A minibinder against a BLUF domain-containing protein from Lysobacter

The starting design is a 94-residue minibinder that rests its first and third helices, with several loops, against a largely helical face of its target, a BLUF domain-containing protein from Lysobacter. All structures and rankings here are computed predictions, and none is measured.

Target sequence: MQNAPMLNALVYESQADPRLTDAELEVILIGSRVRNARRDITGALLKRDVRILQMIEGPTDTIARTFEAIAASPLHRDVRVLHRASGLERVFDRWHMGFFDFQSLHGRGASTATWVDTLPQLQTDAAKNPVLATLLERWAEITSDVR

Starting design: MKEKDPFYIKLFKKGGKVMVKIYDPDTGEEEIIPAEEFLKRFQREIKYFPEPTKKKAEKYLKELMEKLKNATLEEAKKLFDEFFDFMDEVGLWI

A model of the two together, with the target as the first chain:
Amino acid sequence: MQNAPMLNALVYESQADPRLTDAELEVILIGSRVRNARRDITGALLKRDVRILQMIEGPTDTIARTFEAIAASPLHRDVRVLHRASGLERVFDRWHMGFFDFQSLHGRGASTATWVDTLPQLQTDAAKNPVLATLLERWAEITSDVR
Amino acid sequence: MKEKDPFYIKLFKKGGKVMVKIYDPDTGEEEIIPAEEFLKRFQREIKYFPEPTKKKAEKYLKELMEKLKNATLEEAKKLFDEFFDFMDEVGLWI
């Protein structure tokens, strides 16, 4: 009898190719959501300018394989894992890739409303999830940068 | 956040053409375009790829779009499965 796969989560940051437009990123997100749904991966992608901060969670072997492909992508650079852990409860259970663009705070995007509504629960969940805590802490740093 | 349908794209035929319905879970909006036009959208990102991956990817997409012109719905579904495997192979995501 085999045990169920252990869930793995990781949070990473990267810098998107500065030539990517918002429209091109939206196309990538469509594809990523389809792949993630097929792989039982959930997560969120947070963006400010070229800075990408992303958390993904799913079965351990699947997460490892998926992140290898992500890290090798030529569409971003300086990929750095900030935290990784296993045995955690799924956080983004209905988001195969939630998306939030910091610029949408000033330009109105529907994804902004979803993130704002979800954040209080995420802050509560972060007390028990160090990967999520890292995501929220790093995002606070990124959004507090007044450059 | 409302309950989401697990699919983000769905293929169907209309007037002999394979169409893609695209669902945005954040807005609830739907878009319907020909399957060939959906794939053309990825050509913009591929032009940023270094060689030889760029040339390989451009050739793959061109061949895929040709195969879709006369594909049955079931053939188109298989081609789209292959396309998502291709995205993984060349790193068409972040």
């Amino acid at each position: 009898m085999q045990n169920a796969p252990m869930l793995n989560a990781l949070v990473y940051e990267s810098q998107a190719d500065p030539r990517l437009t918002d429209a091109e990123l939206e196309v990538i997100l469509i594809g990523s959501r389809v792949r993630n749904a097929r792989r039982d991966i959930t997560g969120a992608l947070l963006k400010r300018d070229v800075r990408i901060l992303q958390m993904i969670e799913g079965p351990t072997d699947t997460i490892a394989r998926t992140f290898e492909a992500i890290a090798a992508s030529p569409l971003h650079r300086d990929v750095r894992v900030l935290h990784r852990a296993s045995g955690l409860e799924r956080v983004f259970d209905r988001w195969h890739m939630g998306f939030f663009d910091f610029q949408s705070l000033h330009g109105r995007g529907a994804s902004t409303a979803t993130w704002v509504d979800t954040l209080p629960q995420l802050q509560t969940d972060a007390a028990k999830n160090p990967v999520l805590a890292t995501l929220l802490e790093r995002w606070a740093e990124i959004t507090s940068d007044v450059r | 956040m409302k309950e989401k349908d697990p699919f983000y794209i769905k293929l169907f035929k209309k007037g002999g053409k394979v169409m893609v319905k695209i669902y945005d879970p954040d807005t609830g909006e739907e878009e319907i375009i020909p399957a060939e036009e959906f794939l053309k959208r990825f050509q913009r990102e591929i032009k940023y790829f270094p060689e030889p991956t760029k040339k390989k990817a451009e050739k793959y997409l061109k061949e895929l779009m040709e195969k879709l012109k006369n594909a049955t719905l079931e053939e188109a579904k298989k081609l789209f499965d292959e396309f998502f495997d291709f995205m993984d192979e060349v790193g068409l995501w972040i």

Binder Ile22, Phe38, Phe42, Glu45 and Phe84 cover a nonpolar strip formed by target Val27, Ile28, Ile30 and Val34. Binder Tyr48 reaches target Arg19 and Glu24, while binder Phe49 lies against target Pro74 and Leu75. Binder Asp26, Asp81 and Asp88 pair with target Arg33, Arg38 and Arg39, respectively. At the binder's tail, Trp93 touches target Ser32, Arg35, Ala69 and Ile70, and Ile94 extends to target Ile52.

Step 1. Phe80Leu with Asp88Lys ranks far worse than the start. In the binder's third helix, Phe80 only grazes target Arg38, whereas Asp88 forms a salt bridge with target Arg39. Lysine would bring positive charge to an arginine-rich surface, so repulsion is plausible, but the variant has no reliable placement and neither substitution is tested alone. The start remains the working design.

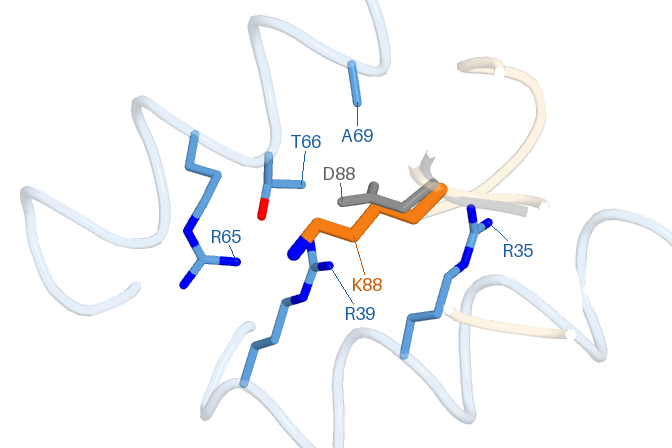
Asp88Lys, overlaid on the earlier pose near target Arg35 and Arg39, with the old side chain gray, the new one orange and target residues blue. Here and below, any dashes link polar atoms that lie close in one sampled model; the text follows the consensus of the predictions, so the two can differ.

Step 2. Phe42Tyr and Trp93Phe together rank better. In the first helix, Tyr42 still lies against target Val27 and adds a hydrogen bond to its backbone. The smaller Phe93 leaves target Ala69 and Ile70 but keeps Ser32 and Arg35 and gains Gly31. Either the new bond or the ring's fit against the target helix could help. Both substitutions enter the working design.

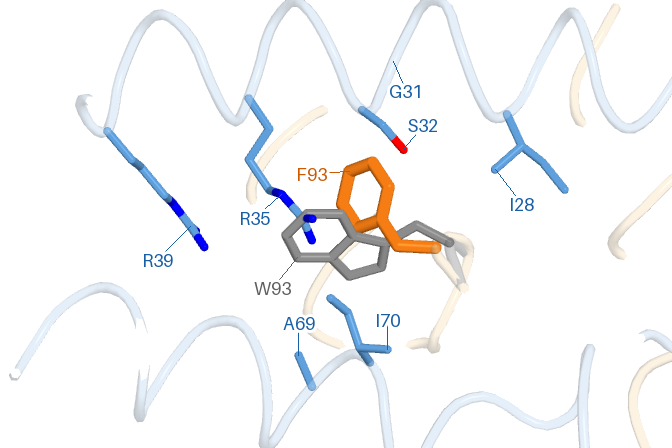
Trp93Phe beside target Gly31, Ser32, Arg35, Ala69 and Ile70.

Step 3. With Asp26Gln and Ile94Ala, the design ranks better. Loop residue 26 trades its salt bridge to target Arg33 for a hydrogen bond and leaves target Ser111 for Trp95 and Phe99, bonding to the latter's backbone. Terminal Ala94 gives up contact with target Tyr12, Ile52, Gln54, Leu75 and His76, and its backbone instead bonds to target Ser32 and Arg35. A small side chain may let the tail settle there. Both changes are kept, though their contributions cannot be separated.

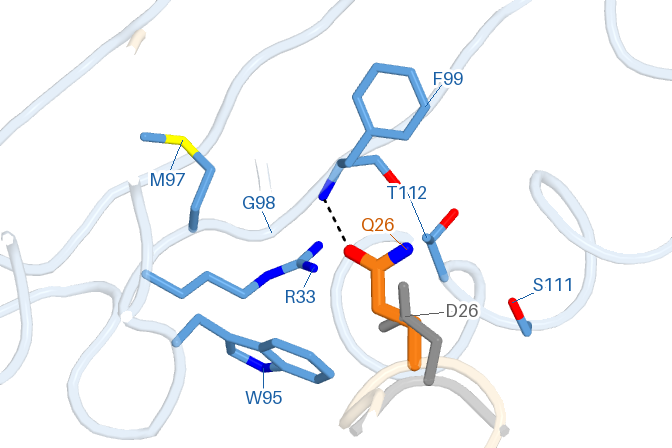
Asp26Gln with target Arg33, Trp95, Phe99 and Ser111.

Step 4. Glu31Lys with Phe49His ranks far worse and is discarded. Lys31, on the third strand, gains a salt bridge to target Glu26 where glutamate had no lasting contact. Loop residue His49 holds target Pro74 but loses Leu75, and elsewhere binder Tyr8 loses its hydrogen bond to target His96. The smaller, more polar ring may cover the nonpolar target loop poorly.

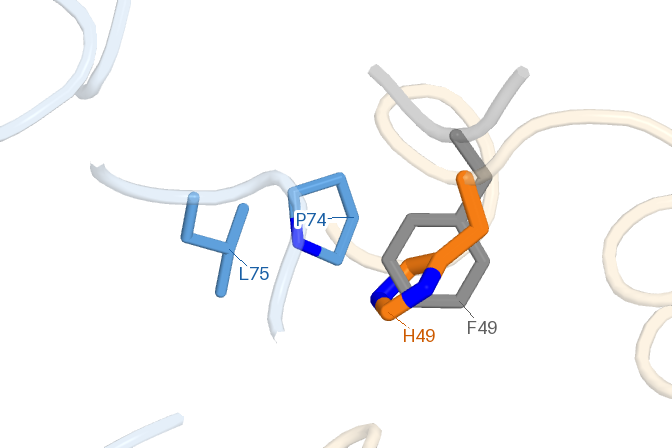
Phe49His next to target Pro74 and Leu75.

Step 5. Combining Tyr48Lys and Ala94Asn gives a far worse rank. Tyr48, in the first helix, lies across target Arg19, Leu20, Glu24 and Leu75, hydrogen bonding to Glu24 and the Arg19 backbone. Lysine forms a salt bridge with Glu24 and keeps Leu75 but loses the rest. Asn94 exchanges the tail's backbone bonds to target Ser32 and Arg35 for glancing contacts. Either loss could matter, and neither substitution is retained.

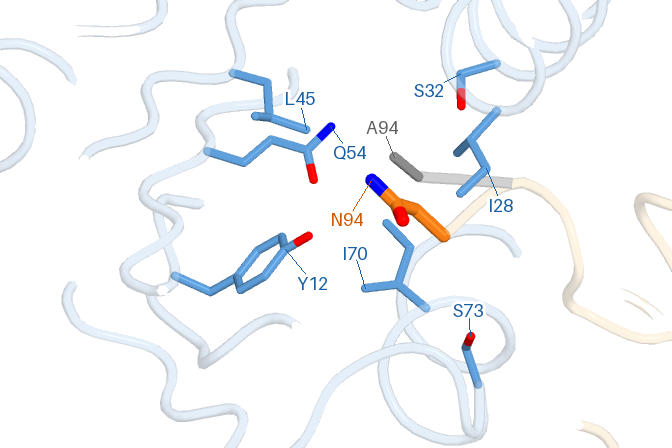
Ala94Asn among target Tyr12, Ser32, Gln54 and Ile70.

Step 6. Asp5Phe paired with Ala94Asn also ranks far worse and is dropped. Loop position 5 has no stable target contact in either form. Asn94 bonds to target Arg35 and Ser73 and touches Ala69 and Ile70, but the backbone bonds made by alanine disappear, and binder Phe49 loses target Leu75. The larger terminal residue seems to shift the tail at a cost to other contacts.

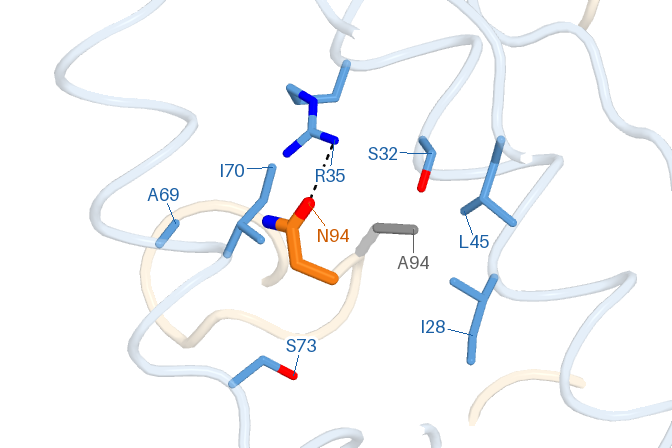
Ala94Asn near target Arg35, Ala69, Ile70 and Ser73.

Step 7. Phe93Leu and Ala94Asn rank far worse, leaving the working design unchanged. Leu93 keeps target Gly31 and replaces packing against target Ser32 with a backbone hydrogen bond. Asn94 again turns toward target Ile70 and Ser73, and binder Phe49 again loses target Leu75. Asparagine is the common factor in three poor variants, making it the likelier cause.

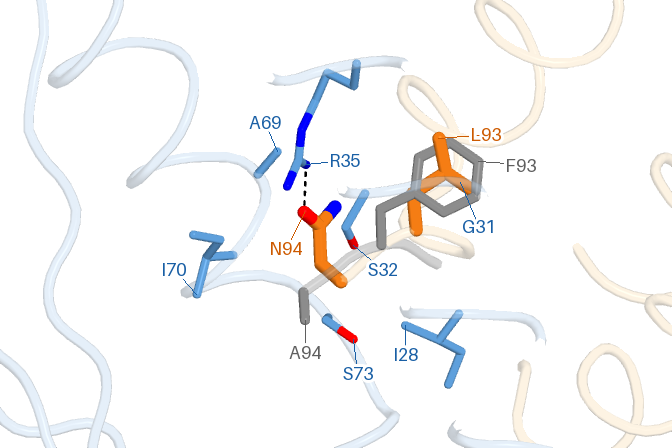
Phe93Leu and Ala94Asn with target Gly31, Ser32, Arg35 and Ser73.

Step 8. The variant carrying Asp24Asn and Phe49Tyr ranks far worse and is set aside. On the second strand, Asn24 removes a negative charge close to target Glu26, which would ordinarily be favorable, but makes only faint contacts. Tyr49 keeps target Pro74 and loses Leu75, as histidine did. Since tyrosine is no smaller than phenylalanine, polarity may matter more here than size.

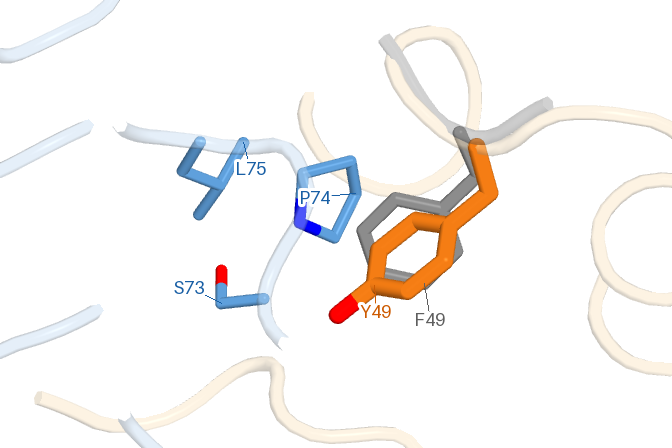
Phe49Tyr beside target Ser73, Pro74 and Leu75.

Step 9. Asp5Phe with Glu45Ile ranks better. Phe5 still makes no lasting contact. Ile45, in the first helix, retains target Glu24, Val27 and Ile28 and adds Leu75. Nearby, binder Leu92 reaches target Ile28, and the backbone of binder Tyr48 bonds to target Arg19. Isoleucine plausibly suits this nonpolar patch and avoids placing an acid beside target Glu24, although its effect is not isolated. Both substitutions are carried forward.

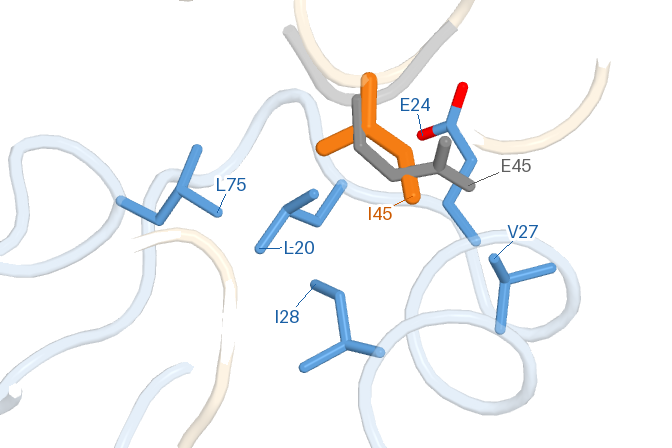
Glu45Ile among target Glu24, Val27, Ile28 and Leu75.

Step 10. Glu31Lys and Phe49His, applied to the updated working design, again rank far worse and are not kept. Lys31 pairs with target Glu26 and His49 loses target Leu75, as before. The contacts just gained by binder Tyr48 and Leu92 also vanish. The added salt bridge apparently cannot compensate in either background.

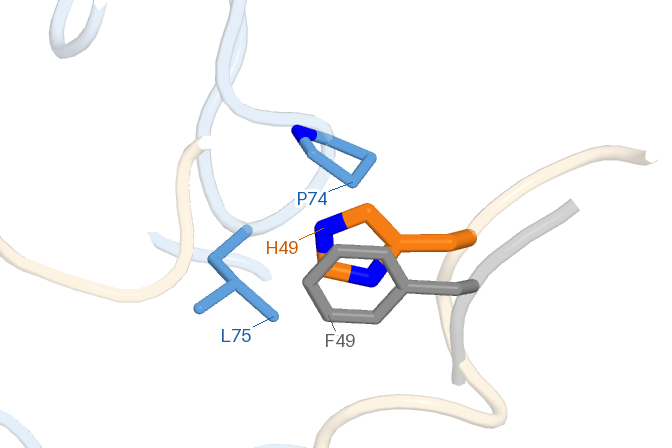
Phe49His with target Pro74 and Leu75.

Step 11. Phe49His together with Ala94Asn ranks worse, so the working design stands. Binder positions 45 and 49 both lose target Leu75, and the terminal backbone bonds to target Ser73 in place of Ser32 and Arg35. The drop is milder than in earlier variants with either substitution, which the contacts do not explain.

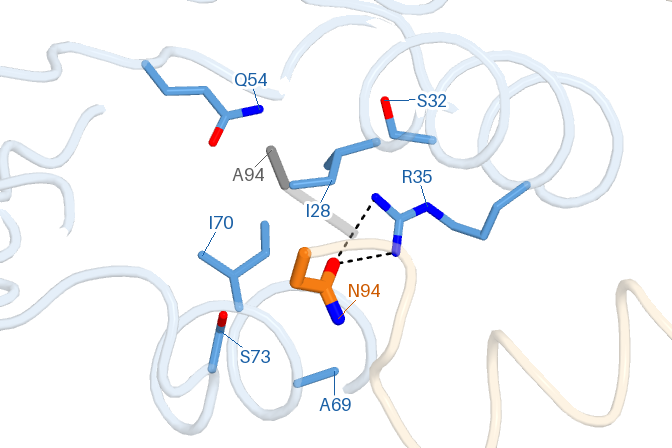
Ala94Asn alongside target Ser32, Arg35, Ile70 and Ser73.

Step 12. Met87Leu and Ala94Asn produce a worse rank and are discarded. Position 87, in the third helix, has no persistent target contact in this working design or the variant. Asn94 merely brushes target Ser32, Arg35 and their surroundings, so the loss of alanine's backbone bonds is the more visible explanation.

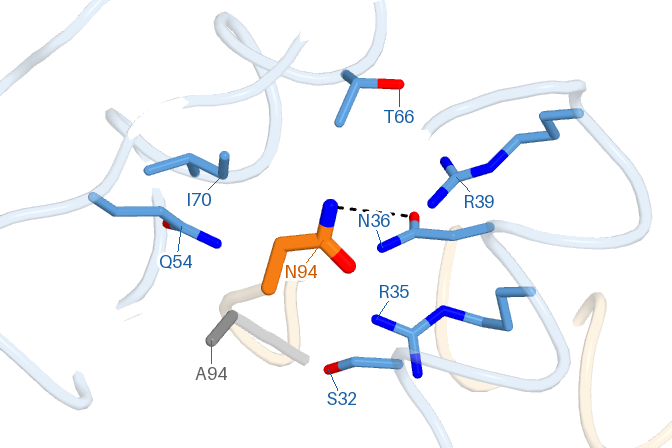
Ala94Asn near target Ser32, Arg35, Gln54 and Ile70.

Step 13. Pro6Ala with Phe49His ranks worse and is not adopted. Loop position 6 makes no steady contact before or after, while His49 once more loses target Leu75. Binder Asp88 also loses a salt bridge with target Arg35. Histidine now accompanies a decline with three different partners, strengthening the inference that this site prefers phenylalanine.

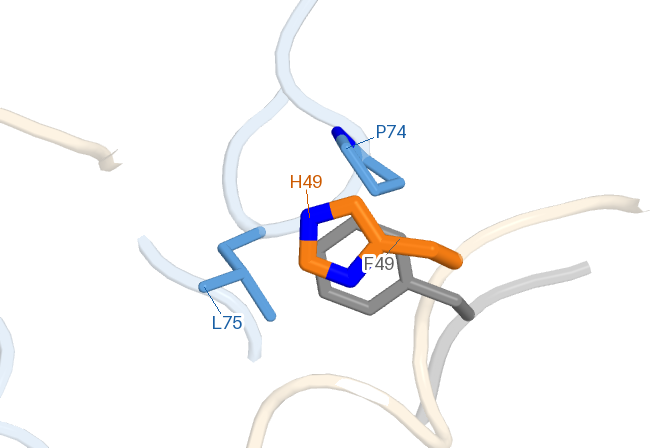
Phe49His facing target Pro74 and Leu75.

Step 14. Phe5Asp and Tyr48Lys leave the rank about the same, and the working design is unchanged. Position 5 remains without stable contact. Lys48 forms a salt bridge with target Glu24 and, unlike in step 5, keeps target Arg19 and Leu20, though not Leu75. Unless the two changes offset each other, this suggests that Asn94 drives the decline in step 5 and Ile45 the gain in step 9.

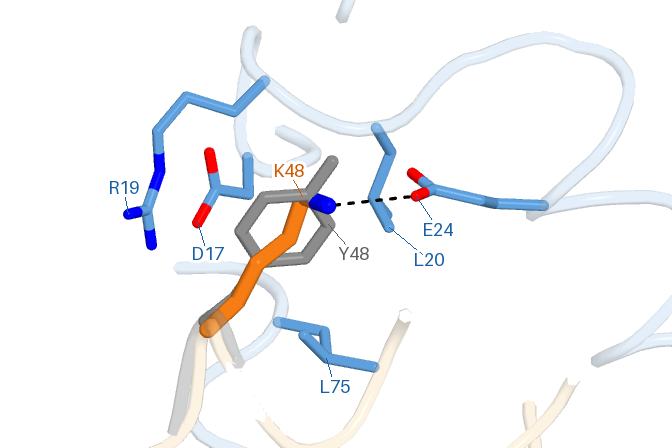
Tyr48Lys among target Arg19, Leu20, Glu24 and Leu75.

Step 15. Phe5Tyr with Arg44Gln ranks about level with the working design, which is retained. Tyr5 only skims target Ala37. In the first helix, Gln44 reduces a salt bridge with target Glu24 to a faint contact, suggesting that this charge pair contributes little.

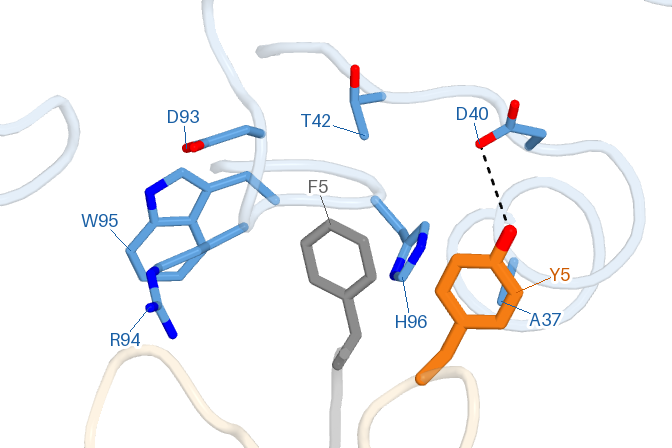
Phe5Tyr near target Ala37, Trp95 and His96.

The best design overall comes from step 9 and carries Asp5Phe, Asp26Gln, Phe42Tyr, Glu45Ile, Trp93Phe and Ile94Ala. It ranks far better than the start, and its interface is predicted with confidence.

Final design: MKEKFPFYIKLFKKGGKVMVKIYDPQTGEEEIIPAEEFLKRYQRIIKYFPEPTKKKAEKYLKELMEKLKNATLEEAKKLFDEFFDFMDEVGLFA

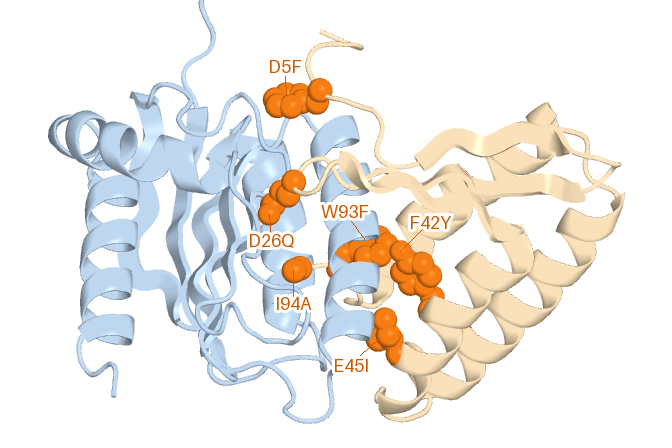
The final complex, with the target pale blue, the binder pale orange and side chains that differ from the start as orange spheres.

The predictions favor nonpolar cover for target Val27, Ile28, Pro74 and Leu75, supplied by binder Ile45 and Phe49. They also favor a binder tail ending in Phe93 and a small Ala94, whose backbone can bond to target Ser32 and Arg35. Neutral hydrogen-bonding side chains, binder Tyr42 and Gln26, appear to suit the target backbone at Val27 and Phe99, while acidic binder Asp85 and Asp88 complement target Arg35, Arg38 and Arg39. Binder positions 5, 44 and 48 seem to tolerate the alternatives tried. Because substitutions come in pairs, each preference is an inference, but the predictions argue against histidine or tyrosine at binder position 49, asparagine at 94 and, less certainly, positive charge at 88.